The starting design is a 74-residue minibinder that lays its first strand against a helical surface of D-aminoacyl-tRNA deacylase from flowering plants (Mesangiospermae). Every structure and effect on binding described here comes from calculation, not experiment.

Target sequence: MRAVVQRVLSASVEVEGRVVSAIGPGLLVLVGVHEADADSDADFICRKVLNMRLFPNENTGKVWDQSVSLRSILTRIVSQFTLYGILKGNKPDFHVAMPPAKAKPFYASLVEKFQRSYSADSVKDGVFGAMMKVSLVNDGPVTMHVDSPSLQVPAQSSNGDDDLLRDGDAGVPTETC

Starting binder: GPPNLDDYEPLFFFDRDKDGEITMVDARFYDDDDNLVYKYVYDAKTGKAYNAKGRELSESLKQQLLRVIREFLQ

This is the structural model for those sequences.
């Protein structure tokens, strides 16, 4: 899974001549879904977007100190399959992107994760597969590219990993590795 | 020794009722290498928290978890 994260003063999404969503200061997040993506890839992107420190501390002036989750700042998520574009000469190829019929419910699940992990009102979506006009005012600019872990993920790592966690009760940390 | 949850990157999932009140929190804590280290569930209806094996947390770890959740929701 890929995300392009842009720090914005404002952003809006327009579909068929209507503004379907708008934000003030916050993040615009373009998300591409790979054909091999699983729930753990969505968790990774959600966690990284919510925790990345792209904002200054307004009280101390410290740069790169605050995340959207710490500041309760709005996040806009937009589906963007072209993030998996590969050029064959000058012609783009998108064969590694998740097919639209599978990608639609997967993308809806990702938006739900953001809404459950942050705020339902702070996370707005465009329309999946629609022609969108995305307007933004960059703040900076600041742009981050985030890729979820390699496709060579062990088949059991996302679902069987509870056995790698310490099942010890309170006060006993799990082993790191 | 007891974990210090402040040393880890959190990911929370909140379940809410129709009034917007939190009913459950799925709390996940990651190290600097992006490994999942701790996984806890807080049940707001019973006031109890559990580890990934379904064992109840100690009161001290539960209070640490609740503090981290409250700081996130500020």
């Amino acid at each position: 899974m890929r995300a392009v994260v842009q720090r914005v003063l404002s952003a809006s999404v327009e579909v068929e001549g209507r503004v379907v969503s708008a934000i003030g200061p916050g993040l615009l997040v373009l998300v591409g879904v790979h054909e091999a993506d699983a729930d753990s890839d969505a968790d990774f992107i959600c966690r990284k977007v919510l925790n990345m420190r792209l904002f200054p501390n307004e009280n101390t002036g410290k740069v790169w100190d605050q995340s959207v989750s710490l500041r309760s700042i709005l996040t806009r998520i937009v589906s963007q399959f072209t993030l998996y574009g590969i050029l064959k000469g000058n012609k783009p190829d998108f064969h590694v992107a998740m097919p639209p019929a599978k990608a639609k419910p997967f993308y809806a699940s990702l938006v739900e994760k953001f809404q459950r992990s942050y705020s339902a009102d702070s996370v707005k979506d465009g329309v999946f597969g629609a022609m969108m006009k995305v307007s933004l005012v960059n703040d900076g600019p600041v742009t981050m590219h985030v890729d979820s872990p390699s496709l060579q993920v062990p088949a059991q790592s996302s679902n069987g990993d509870d056995d790698l966690l310490r099942d010890g009760d309170a006060g006993v940390p799990t082993e790191t590795c | 020794g007891p974990p210090n949850l402040d040393d880890y990157e959190p990911l929370f999932f909140f379940d809410r009722d129709k009034d917007g009140e939190i009913t459950m929190v799925d709390a996940r804590f990651y190290d600097d290498d992006d490994n999942l280290v701790y996984k806890y569930v807080y049940d707001a209806k019973t006031g109890k928290a559990y580890n990934a094996k379904g064992r109840e947390l100690s009161e001290s770890l539960k209070q640490q978890l609740l503090r981290v959740i409250r700081e996130f929701l500020q």

The binder's E9 and D34 form salt bridges with the target's R47 and K48, while its F13, F14 and D15 run alongside target R116 and S117. Farther along, binder L36, K39 and K53 meet the target's C-terminal tail.

## Round 1: L11F/L73H

Binder L11, in the first strand, rests against target D43 and R47, while L73, in the closing loop, has no lasting contact. The double change is predicted to be advantageous and becomes the running best. The binder shifts, and F11 reaches target C46, R47, L50 and S117, while H73 only grazes Y118. The ring may fill the space between helices better, but this round cannot separate the two changes.

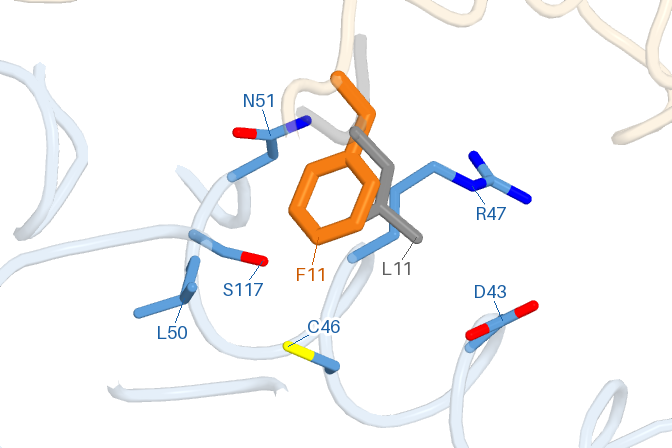
L11F near target D43, C46, R47, L50, N51 and S117, with the old side chain gray, the new one orange and target residues blue. Each close-up shows one of several predicted models, with close polar atoms joined by dashes; the text follows the consensus of the predictions, so the two can differ.

## Round 2: D34I

The binder's loop residue D34 lies against target F44 and pairs with R47 and K48. The predicted effect of isoleucine is strongly negative, so D34 stays. The binder can no longer be placed reliably, probably because a hydrocarbon side chain offers those positive charges no partner.

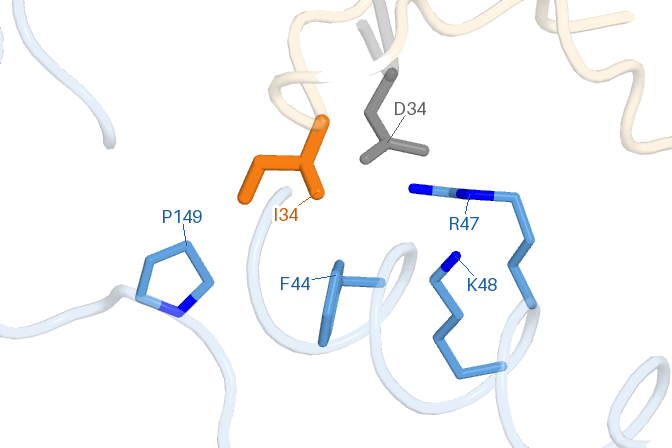
D34I with target F44, R47, K48 and P149.

## Round 3: F11L

This change restores the binder's leucine where F11 touches target C46, R47, L50 and S117. It is predicted to be tolerated, without gain, and the running best keeps F11. Leucine returns to target D43 and R47, and binder E9 regains the salt bridge to K48 that it lost in round 1. The ring alone therefore does not seem to explain that round's improvement.

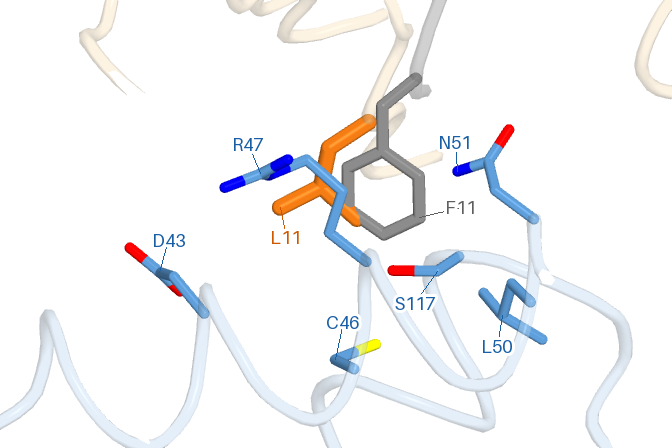
F11L with target D43, C46, R47, L50, N51 and S117.

## Round 4: F12P

Binder F12, in the first strand, hydrogen bonds to target S117 through its backbone. The proline variant is predicted to bind better and is carried forward. That bond survives, binder E9 again pairs with target K48, and F11 trades target L50 for D43. Proline restricts backbone rotation, so it may hold this stretch in a shape that suits the site.

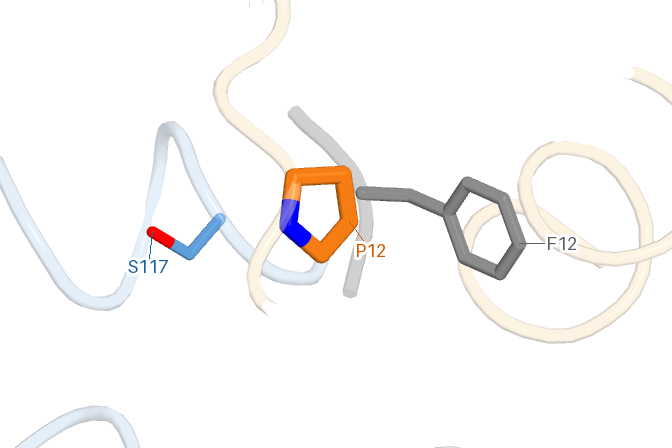
F12P with target S117.

## Round 5: P12Y

Tyrosine replaces binder P12, whose backbone bonds to target S117. The predicted effect is negative, and P12 remains. Tyrosine makes the same bond, just as phenylalanine did. With both aromatic residues trailing proline, backbone shape seems to matter more here than side-chain surface.

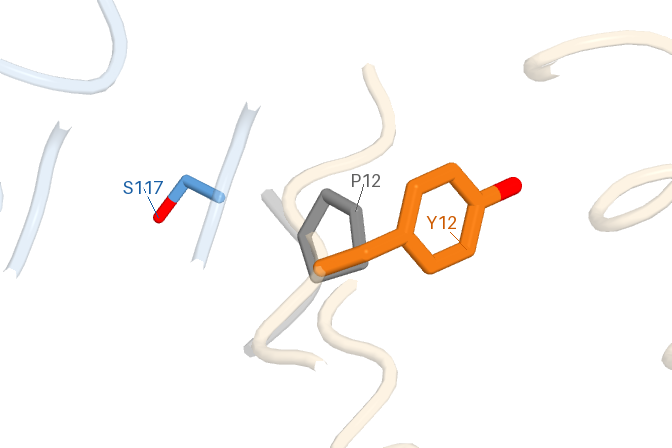
P12Y with target S117.

## Round 6: F11L

Leucine is tried again, now beside P12, where binder F11 touches target D43, C46, R47, K113 and S117. The change is predicted to be damaging, so F11 stays. Leucine keeps D43, C46 and R47 but falls short of K113 and S117. The ring's reach across to the second helix probably helps, though round 3 suggests that its value depends on the neighboring residue.

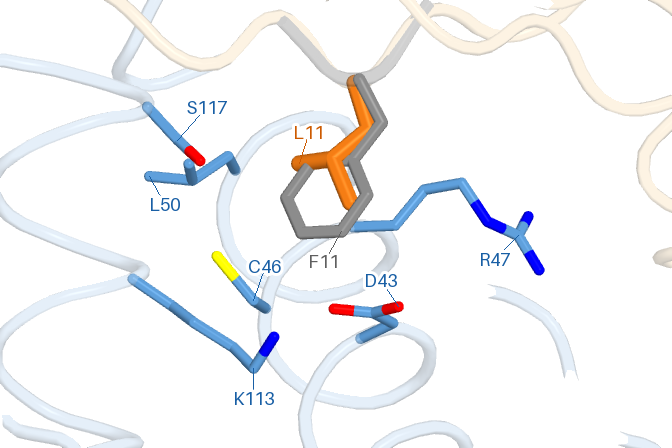
F11L with target D43, C46, R47, L50, K113 and S117.

## Round 7: E9H/E56V

Binder E9 pairs with target R47 and K48 and touches N51, while E56, in a loop, shares a backbone hydrogen bond with target G171. The variant is predicted to bind far worse and is dropped. No dependable arrangement of the complex emerges. Losing the E9 salt bridges is a plausible cause, but E56V may contribute.

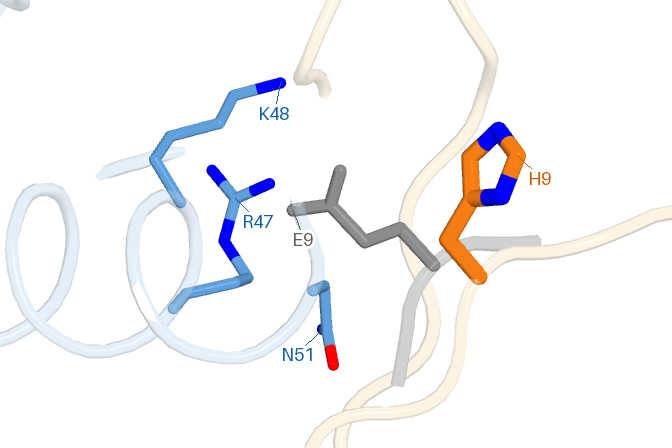
E9H with target R47, K48 and N51.

## Round 8: L36F/K53R

Both binder loop residues face the target's tail, L36 against L165 and K53 in a salt bridge with D167. The predicted effect is neutral, leaving the running best unchanged. F36 and R53 keep the same partners, so the extra bulk apparently adds little.

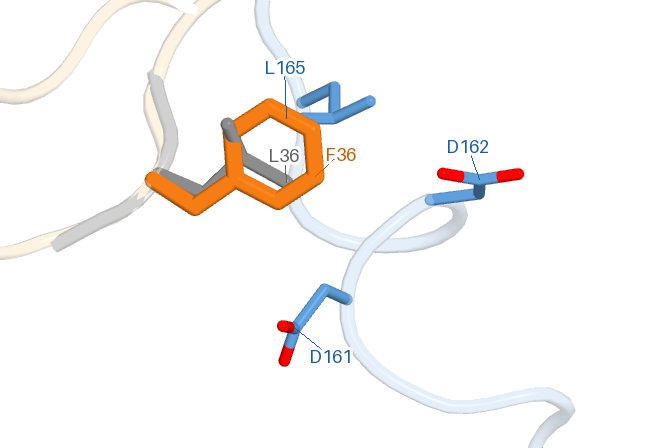
L36F with target D161, D162 and L165.

## Round 9: F72W

F72, in the binder's closing loop, leans on target S69. Tryptophan is predicted to be advantageous and joins the running best. W72 retains S69, extends to target L50 and N51, and hydrogen bonds to the backbone of S117. The indole offers both a broader surface and an NH donor that phenylalanine lacks, which likely accounts for the gain.

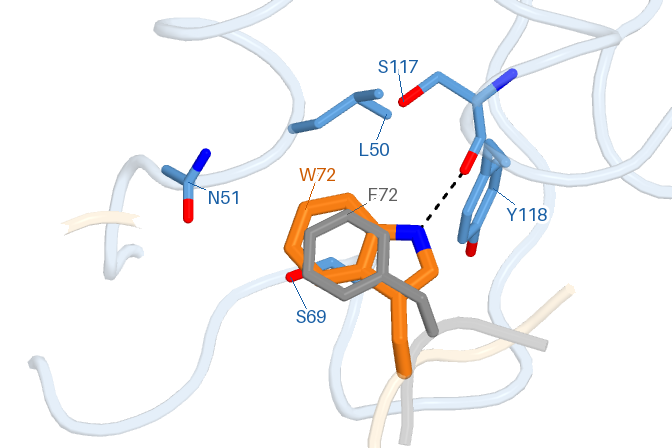
F72W with target L50, N51, S69, S117 and Y118.

## Round 10: F11M/W72T

Binder F11 now sits against target D43, C46, R47 and S117, and W72 engages L50, N51, S69 and S117. Changing both is predicted to be severely damaging, and both rings stay. M11 loses S117, while T72 only brushes target S69 and Y118. The smaller side chains probably leave this surface poorly covered, although their shares of the loss are unknown.

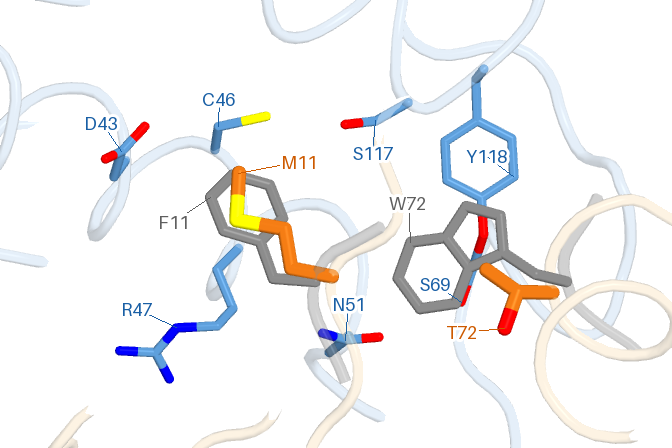
F11M/W72T with target D43, C46, R47, N51, S69, S117 and Y118.

## Round 11: Y30D/D34R

Y30, on the binder's second strand, lies against target R47, and D34 touches F44 while pairing with R47 and K48. The predicted effect is strongly negative, and neither change is kept. The binder's position becomes uncertain. Arginine would bring positive charge to a positive patch, a reading consistent with round 2, but removing the tyrosine ring may also hurt.

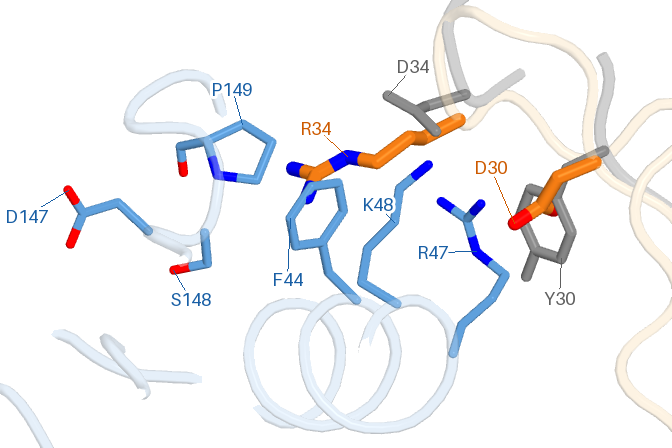
Y30D/D34R laid onto the earlier design's pose, with target F44, R47, K48, D147, S148 and P149.

## Round 12: L57I

The binder's loop residue L57 skims target D169, A170 and G171. Isoleucine is predicted to be tolerated, but brings no gain and is not adopted. It has only a glancing contact with D169, so the position is probably too peripheral for branching to matter.

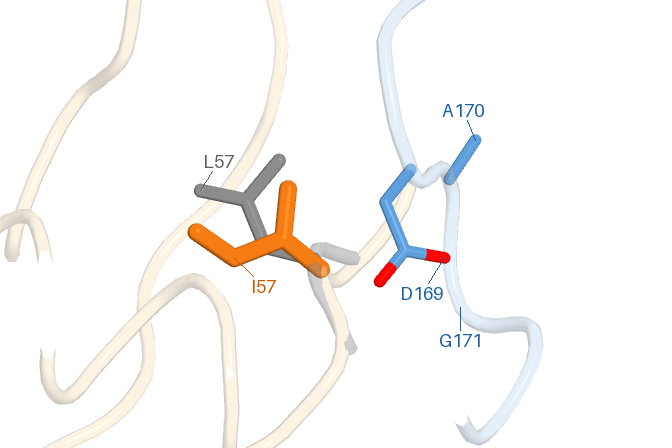
L57I with target D169, A170 and G171.

## Round 13: K53G

Glycine removes the side chain of binder K53, which pairs with target D167. Predicted binding is about the same, and the running best keeps K53. G53 hardly reaches D167, and the salt bridge is gone. That pair apparently contributes little, perhaps because water competes well for charges along the tail.

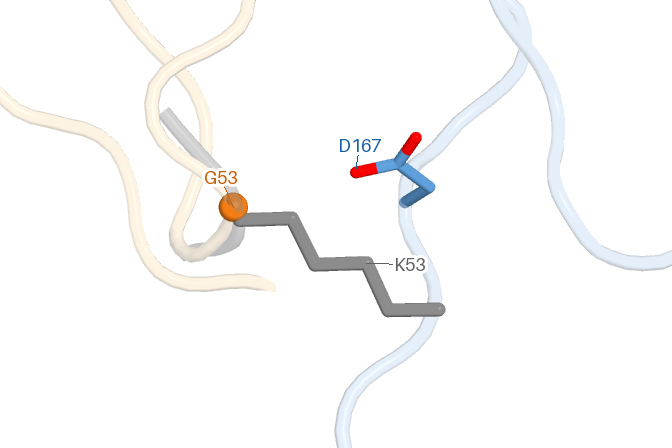
K53G with target D167.

## Round 14: F13S/E56D

Binder F13, in the first strand, covers target K113, R116 and S117, and E56 bonds to G171 through the backbone. The pair of changes is predicted to be tolerated, and the running best stands. D56 keeps the bond, as expected for a main-chain interaction, while S13 retains only faint contact with R116 and S117. The contacts do not explain why losing this ring costs so little.

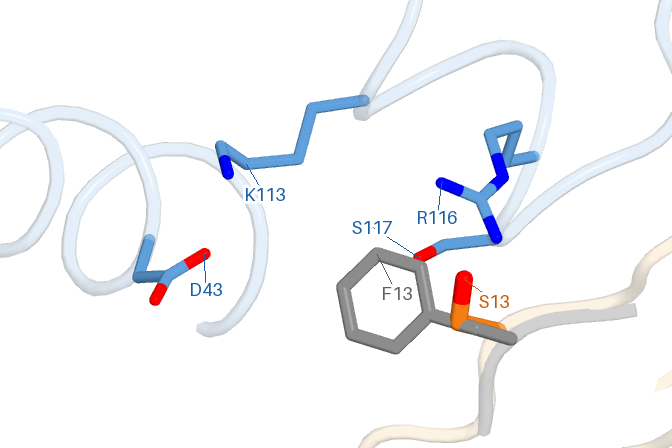
F13S with target D43, K113, R116 and S117.

## Round 15: L36M/W72H

Binder L36 touches target L165, while W72 lies against L50, N51 and S69 and bonds to S117. The variant is predicted to bind worse and is set aside. M36 still meets L165, but H72 settles against target S69 and L70, giving up L50, N51 and the hydrogen bond. Position 72 is thus the likelier cause, though it is not tested alone here.

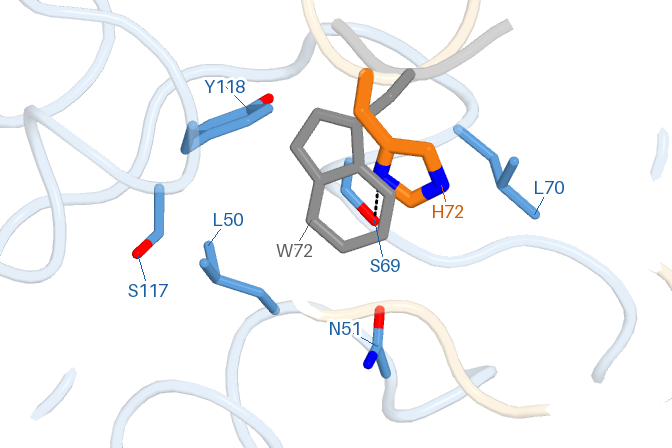
W72H with target L50, N51, S69, L70, S117 and Y118.

## What the target wants

The best design overall comes from round 9 and carries L11F/F12P/F72W/L73H. It is predicted to bind far better than the start, and its interface is modelled with confidence.

Final binder: GPPNLDDYEPFPFFDRDKDGEITMVDARFYDDDDNLVYKYVYDAKTGKAYNAKGRELSESLKQQLLRVIREWHQ

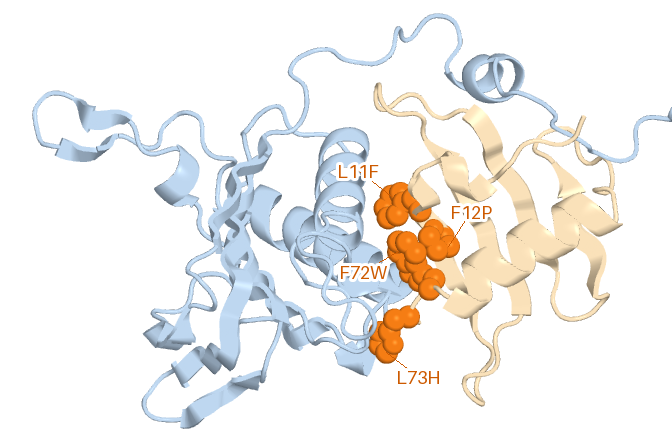
The final complex, with the target pale blue, the binder pale orange and the side chains that differ from the start as orange spheres.

The predictions favor acidic side chains facing target R47 and K48. The evidence is clearest for binder D34, since E9 is changed only alongside another residue. They also favor large aromatics over the neighboring helical surface: tryptophan at binder position 72, which combines broad contact with a hydrogen bond, and phenylalanine at 11 once proline occupies 12. That proline is preferred to either aromatic residue tried there.

Binder positions 36, 53, 56 and 57, along the target's tail, look more forgiving, though most of the changes tolerated there are conservative. Position 13 also appears able to do without its ring, and the contribution of H73 remains uncertain. The predictions argue against hydrophobic or positive residues at binder position 34, against giving up P12, and against smaller side chains at 11 and 72.